A binding site made mostly of loops poses a mixed chemical problem: aromatic rings need shelter from water, while neighbouring charges and exposed backbone groups need polar partners. Here such a site lay on a bacterial phosphoribosyltransferase domain-containing protein, and the binder was a 64-residue miniprotein.

Target sequence: MLLPVSVTSCGFYHPYWYQGERNPHNDELSRQMMDFKDEDNRNHQRAINRFSELAIDKVGRLVIRGGGGRFVESPFSIAIVPSHTSGRISPALIEVAERVVRTYRRGNVDCCLERTRTVPSAHREGGDRSISGHMSTIRVKGGNLRGRNVLLLDDVKTTGGSLSACFYLLESAGAGVTIPLSLLETATYEE

Starting binder: MYKEYYKRKFKENGLEFSDELYEKLEKLFPPPGKLSKEDLKDAYYFLKEFYGVTWKQFKRIYDL

Modelled complex:
């Protein structure tokens, strides 16, 4: 049984619609994420700029647990979670990753995760069975990672099914320290 | 009444269409051509968030 992994993020995603009603918490950053996901949007590039700034700031502050220092001070790769719908790597996420490695020169972008089967569109990442399901549709190409540290990048974490699946696949492929990062994490509203 | 309109527009855009989707559109929004500016904003985010519709596809669905 595979458990969801802990994911760090640069902020919260507040959907426009929540439980059948307009969400009063929806904010500009959340709308910018929708622009980020839609290359046809006139504000697409501005969203890339904004999330690149957030990602660069967050990544520079990541530490390796157990006194290993700052993550960016050792060699690392950025791996990107493939799209549920297209099975392709988002060009917007690639651009964010490219800007991160231009800032932190020990990094490289390594699009080693690919989806081998197209899956139906999903509005949320699912639970435990979803992790195994996602793992069955994704592979790590390029062979063993040989202990390479990995920043595992995604745009929005809802339940973390895809992100957790990619984490386990990278670990099985020989990754060293793998840090999962989503640009935003979907907010929850408990009383 | 507007089911065939939406079925055609979704097909023209390569989008999947279902009775469930139509029932939600009919329940939440006025008929095509009758949406206010605010209705269009609400519909855009509904279709984008739940069905992955892009801005260009949305414009074609509603002839914008």
């Amino acid at each position: 049984m595979l458990l969801p992994v802990s994911v760090t993020s640069c902020g919260f995603y507040h959907p426009y619609w929540y439980q059948g009603e307009r969400n009063p918490h929806n904010d500009e950053l959340s709308r910018q994420m929708m622009d980020f996901k839609d290359e046809d949007n006139r504000n697409h590039q501005r969203a890339i700029n904004r999330f690149s700034e957030l990602a660069i700031d967050k990544v520079g502050r990541l530490v390796i647990r157990g006194g290993g220092g700052r993550f960016v001070e050792s060699p690392f790769s950025i791996a990107i979670v493939p799209s549920h719908t297209s099975g392709r790597i988002s060009p917007a996420l690639i651009e964010v990753a490219e800007r991160v490695v231009r800032t932190y020169r020990r990094g490289n972008v390594d699009c080693c995760l690919e989806r081998t089967r197209t899956v139906p569109s999903a509005h949320r990442e699912g639970g435990d069975r979803s992790i195994s399901g996602h793992m069955s549709t994704i592979r790590v190409k390029g062979g063993n990672l040989r202990g390479r540290n990995v920043l595992l990048l995604d745009d929005v974490k809802t339940t973390g099914g895809s992100l957790s699946a990619c984490f386990y696949l990278l670990e099985s492929a020989g990754a060293g320290v793998t840090i999962p990062l989503s640009l935003l994490e979907t907010a929850t509203y408990e009383e | 009444m507007y089911k065939e309109y939406y079925k055609r527009k979704f097909k023209e855009n390569g989008l999947e269409f279902s009775d469930e989707l139509y029932e939600k559109l009919e329940k939440l929004f006025p008929p095509p051509g009758k949406l206010s500016k605010e209705d269009l904003k609400d519909a855009y985010y509904f279709l984008k968030e739940f069905y992955g519709v892009t801005w260009k596809q949305f414009k074609r669905i509603y002839d914008l």

Every structure, gain, loss and tie described here was computed rather than measured. Each variant was built on and compared with the reference, the best design up to that point.

The first variant, Y to F at position 44, Y to V at 45 and T to S at 54, brought a loss in predicted affinity. In the binder's third helix, Y44 had hydrogen-bonded to target D38 and Y45 had rested against target Y16, R31 and M34, while loop residue T54 only grazed the target. The variant could not be placed reliably, so the missing hydroxyl at 44 and ring at 45 remained suspects only.

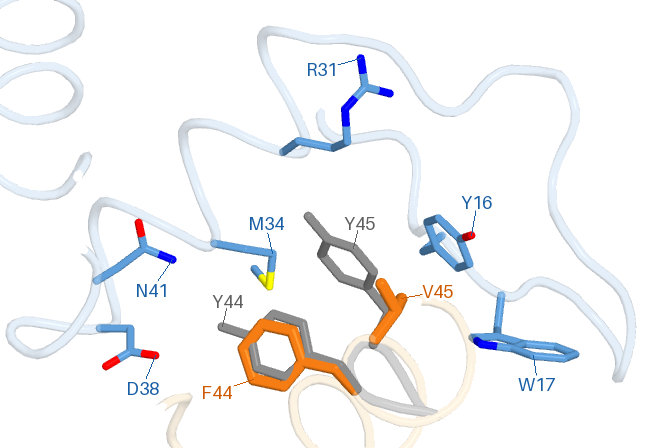
Y to V at 45 and Y to F at 44, overlaid on the reference pose, with old side chains gray, new ones orange and target Y16, W17, R31, M34, D38 and N41 blue. Dashes in these pictures mark polar contacts in a single prediction; the text follows the consensus of the predictions, so the two can differ.

With F to Y at position 29 and F to M at 46 in place, the target was predicted to be engaged less well than by the reference. Both phenylalanines, one in a loop and one in helix 3, had lain against target W17. No dependable model emerged, but the fit around that indole may have been disturbed.

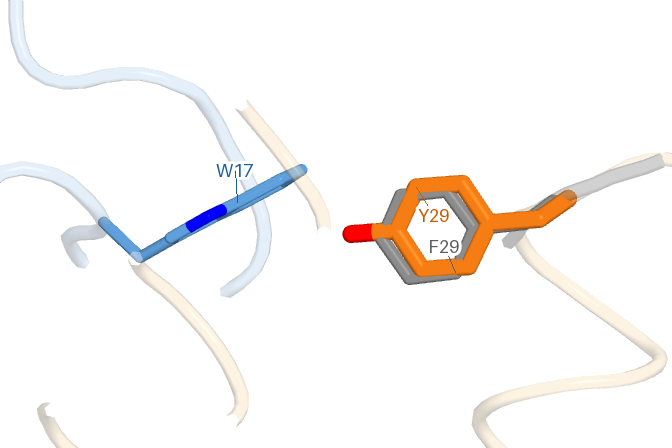
F to Y at 29, overlaid on the reference pose beside target W17.

Substituting F to D at position 50 gave a binder expected to be looser than the reference. F50, in helix 3, had also touched target W17. The new binding geometry was uncertain; possibly a carboxylate next to binder E49 concentrated too much negative charge there.

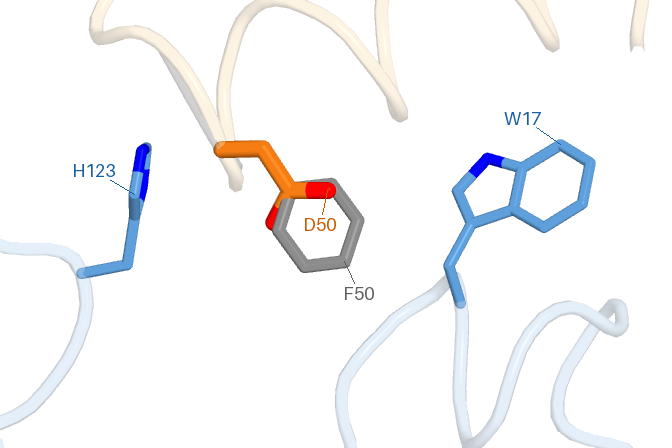
F to D at 50, overlaid on the reference pose near target W17 and H123.

After E to Q at position 49 and W to V at 55, the binder was predicted to hold the target more tightly. Q49 kept the glutamate's hydrogen bonds to the backbone of target Y16 and W17, lost the one to target Y13, and leaned on W17 instead of P15 and Y16. An amide both donates and accepts hydrogen bonds, which may suit exposed backbone. In helix 4, V55 retained a backbone hydrogen bond to target D38 and added contact with target D40 and N41. The pair, whose effects were not separated, entered the reference.

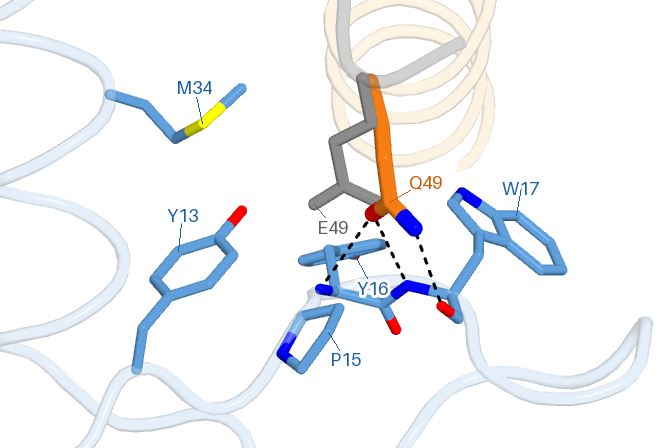
E to Q at 49, with target Y13, P15, Y16, W17 and M34.

The interface with L to K at position 28 and K to Q at 34 was computed to be better, and both were carried forward. L28, in helix 2, had only brushed target W17 and G20, whereas lysine hydrogen-bonded to the G20 backbone. The starting design's salt bridge between binder E38 and target R22 also reappeared. Loop position 34 had no lasting contact either way, though a contribution could not be excluded.

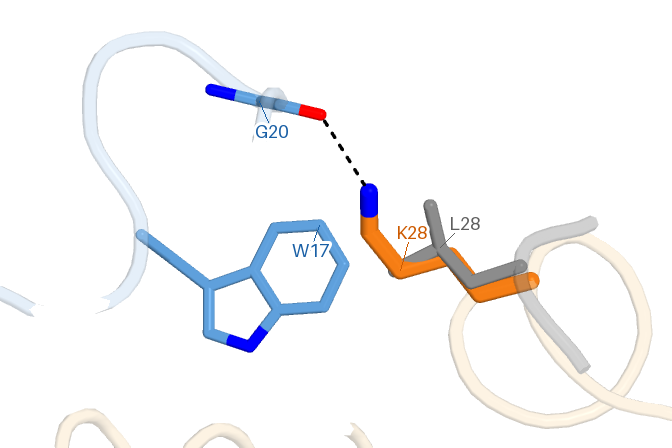
L to K at 28, with target W17 and G20.

As for F to Q at position 46 and F to L at 50, predicted binding suffered greatly. Both rings had met target W17. No trustworthy complex was obtained, but a polar amide and a smaller aliphatic group would plausibly cover the indole less well.

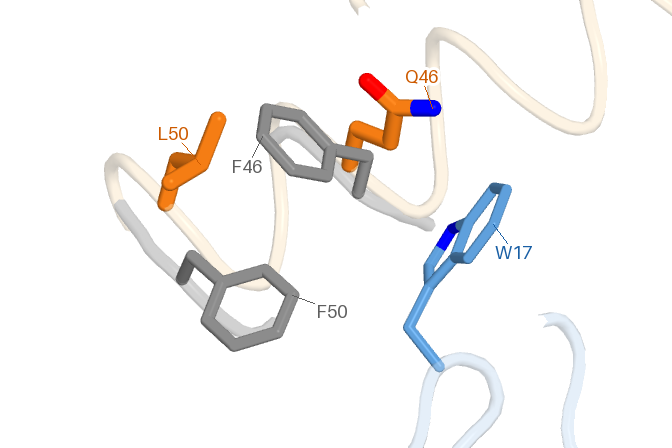
F to L at 50 and F to Q at 46, overlaid on the reference pose beside target W17.

Combining E to A at position 38, D to E at 42 and Y to H at 44 brought a large loss in predicted affinity, with no well-defined placement. In helix 3, E38 and D42 had both formed salt bridges with target R22, and D42 had hydrogen-bonded to target Y16 and W17. Y44 was by then only skimming the target. Removing one carboxylate and extending the other may have broken this network.

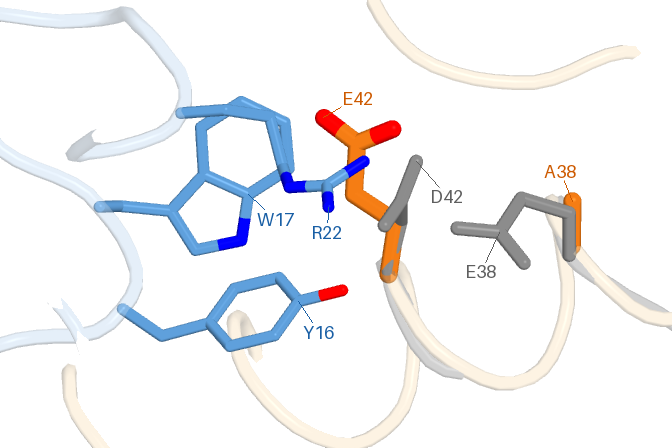
D to E at 42 and E to A at 38, overlaid on the reference pose near target Y16, W17 and R22.

With K to V at position 28, F to R at 46 and F to W at 50, modelled engagement was far worse. Valine cannot supply lysine's side-chain hydrogen bond to target G20, and the phenylalanines against target W17 gave way to a charge and a bulkier ring. The unresolved complex could not show which mattered most.

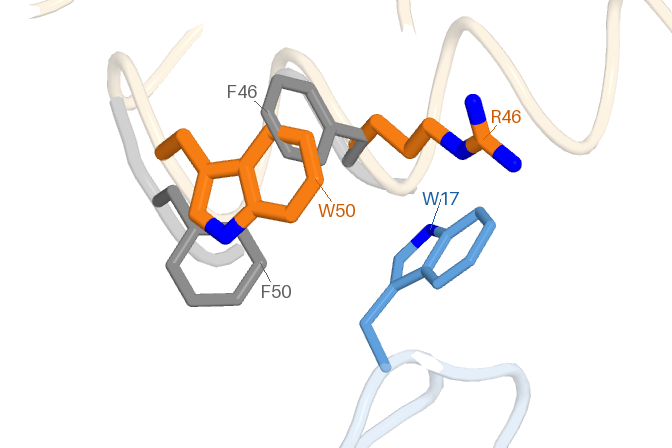
F to W at 50 and F to R at 46, overlaid on the reference pose beside target W17.

The single substitution Q to D at position 49 left a binder expected to be far looser. The hydrogen bonds to the backbone of target Y16 and W17 vanished, and D49 found no stable partner. Binder F50 also lost touch with target W17, and binder V55 with target D40. Since glutamate and glutamine had both reached that backbone, aspartate was probably too short.

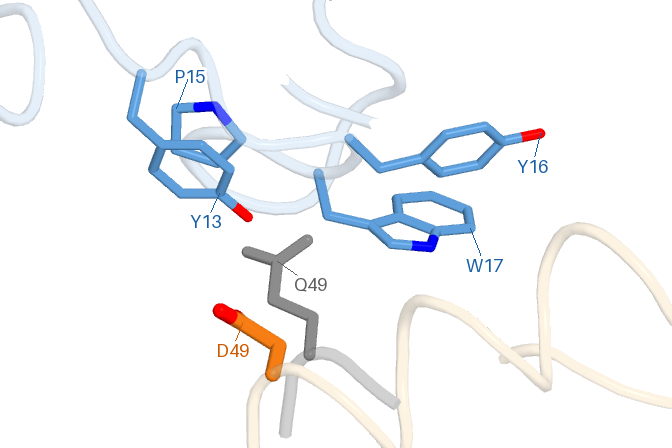
Q to D at 49, with target Y13, P15, Y16 and W17.

After F to N at position 29, E to Q at 38 and F to L at 46, the predicted hold was much looser. Two rings that had touched target W17 were gone, as was a charge paired with target R22. Either loss could have been responsible, and the model gave no firm arrangement to inspect.

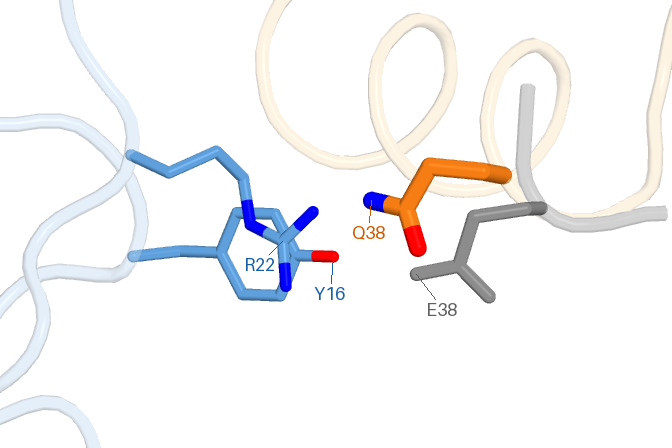
E to Q at 38, overlaid on the reference pose near target Y16 and R22.

The interface with S to T at position 36 was computed to be about equal to that of the reference, which stayed unchanged. Neither side chain at this loop position made a persistent contact with the target.

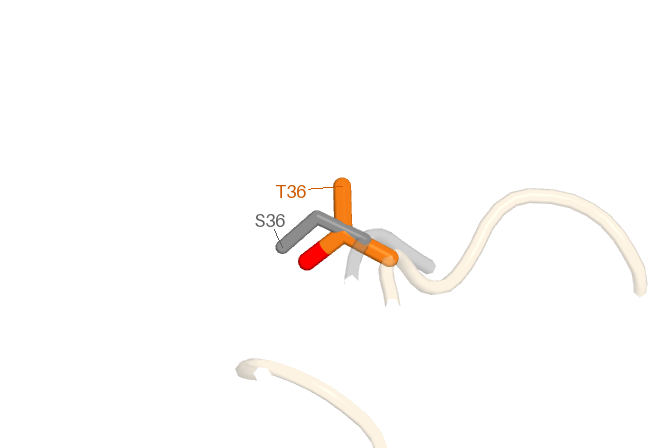
S to T at 36, with no target residue near enough to draw.

In the case of F to D at position 50 and Q to K at 57, predicted binding was essentially unaffected, and the pair was not adopted. Position 50 gave up its contact with target W17, position 57 in helix 4 remained without a partner, and binder K48 gained a hydrogen bond to the backbone of target K37. Aspartate may have been tolerated this time because its neighbour at 49 was now neutral, or because K57 compensated.

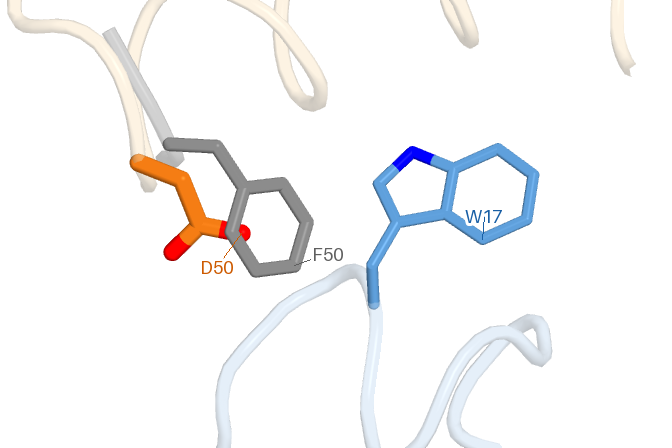
F to D at 50, with target W17.

The variant with D to Y at position 42 and Y to M at 45 showed a steep drop in predicted affinity and no reliable binding mode. Tyrosine could not reproduce the salt bridge from D42 to target R22, and flexible methionine may have been a poor replacement for the ring spanning target Y16, R31 and M34.

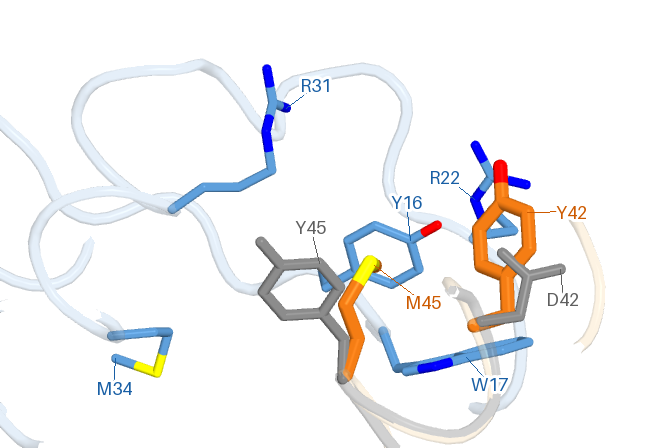
D to Y at 42 and Y to M at 45, overlaid on the reference pose near target Y16, W17, R22, R31 and M34.

With K to R at position 28 and Y to L at 45 in place, the target was predicted to be engaged far less well. Arginine could in principle still donate a hydrogen bond to target G20, so suspicion fell on the loss of the broad Y45 ring. The geometry was too uncertain to confirm this.

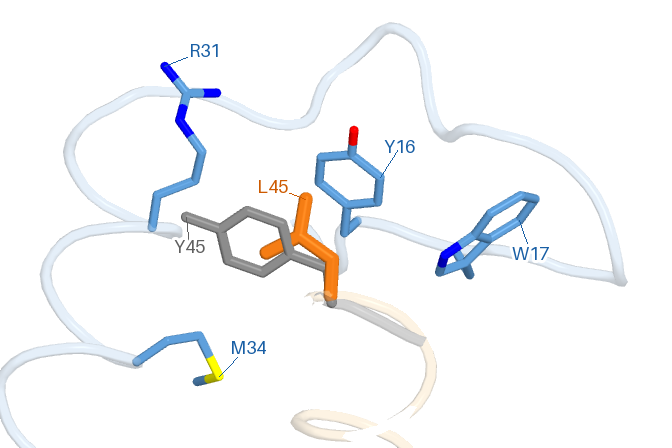
Y to L at 45, overlaid on the reference pose near target Y16, W17, R31 and M34.

Together, S to T at position 36, K to L at 48 and F to D at 50 gave a binder expected to be tighter, and it became the reference. In helix 3, L48 kept lysine's contact with target M34 and added target D38, while position 50 exchanged target W17 for H123. T36 stayed uninvolved. New hydrogen bonds joined binder Y44 to target D38 and N41, and binder T54 to target D40. Leucine's nonpolar surface suits methionine and may have helped seat this edge, although no variant tested it alone.

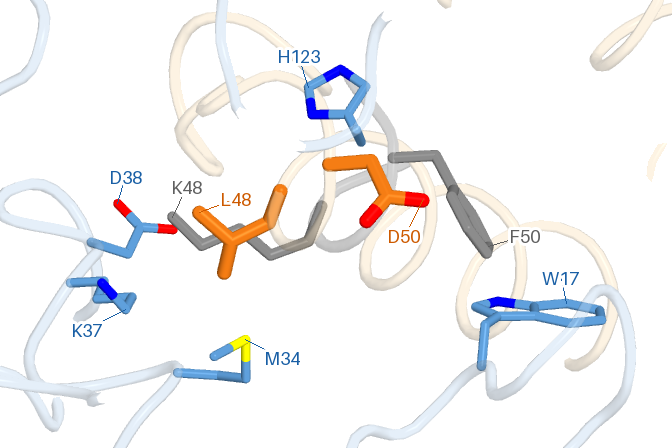
K to L at 48 and F to D at 50, with target W17, M34, K37, D38 and H123.

After L to M at position 35, the modelled hold was about as tight as before, and leucine was retained. Neither residue in this loop engaged the target steadily, and an added contact between binder D42 and target Y16 brought no evident benefit.

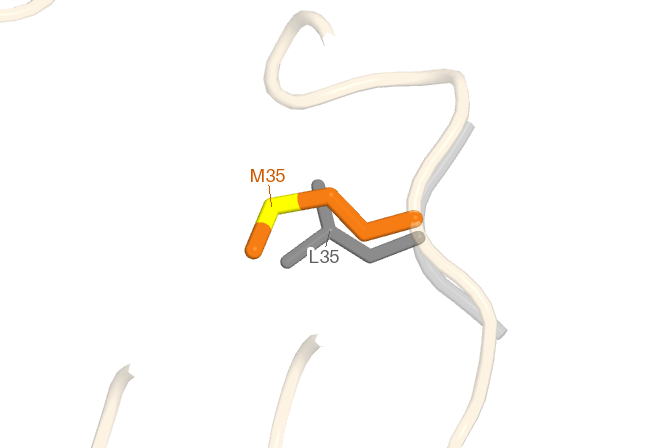
L to M at 35, with no target residue near enough to draw.

The interface with Q to K at position 57 alone was computed to be better, and the substitution was kept. Neither residue made a lasting contact with the target, so the contacts did not explain the gain.

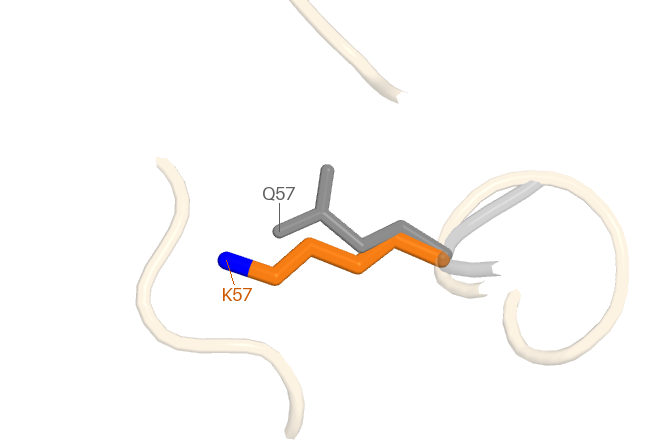
Q to K at 57, with no target residue near enough to draw.

As for Y to I at position 45 and Y to L at 51, predicted binding suffered heavily. Y45 had covered target Y16, R31 and M34, whereas Y51, further along helix 3, scarcely reached target H123. No credible complex resulted, as with every other variant lacking Y45.

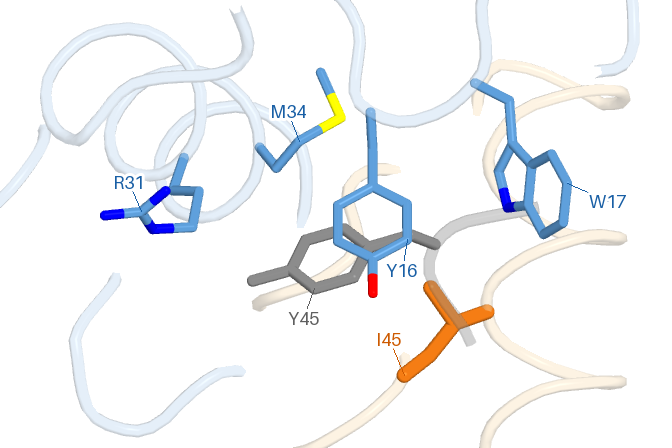
Y to I at 45, overlaid on the reference pose near target Y16, W17, R31 and M34.

The best design therefore carried K28, Q34, T36, L48, Q49, D50, V55 and K57. It was predicted to bind far better than the starting design, through a confidently modelled interface.

Final binder: MYKEYYKRKFKENGLEFSDELYEKLEKKFPPPGQLTKEDLKDAYYFLLQDYGVTVKKFKRIYDL

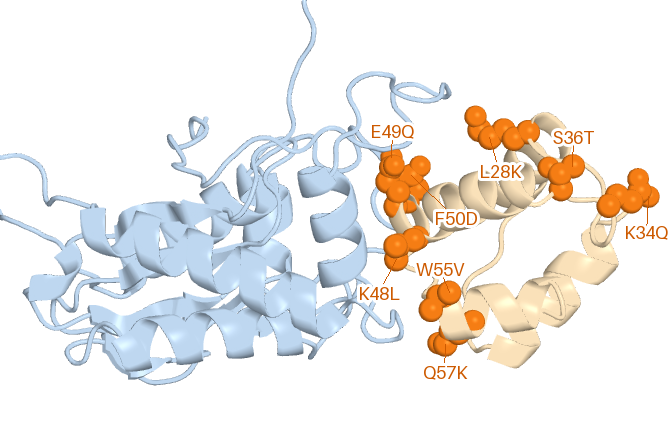
The whole final complex, with the target pale blue, the binder pale orange and side chains that differ from the start as orange spheres.

Overall, the predictions favored a binder anchored by helix 3, with Y45 across target Y16, R31 and M34, F46 joining loop residue F29 against target W17, and acidic E38 and D42 facing target R22. Every variant that altered these positions fared worse, though always with several substitutions at once. Position 49 called for a side chain long enough to hydrogen-bond to the backbone of target Y16 and W17, with glutamine in the best design.

Around that core, the favored design offered hydrogen bonds from K28 to target G20, and from Y44, T54 and the V55 backbone to the target loop bearing D38, D40 and N41, with aliphatic side chains at 48 and 55. Lysine was preferred at 57, while aspartate at 50 depended on its context. The predictions argued against shortening residue 49, disturbing the acidic pair, or giving up the aromatic residues at 29, 45 and 46.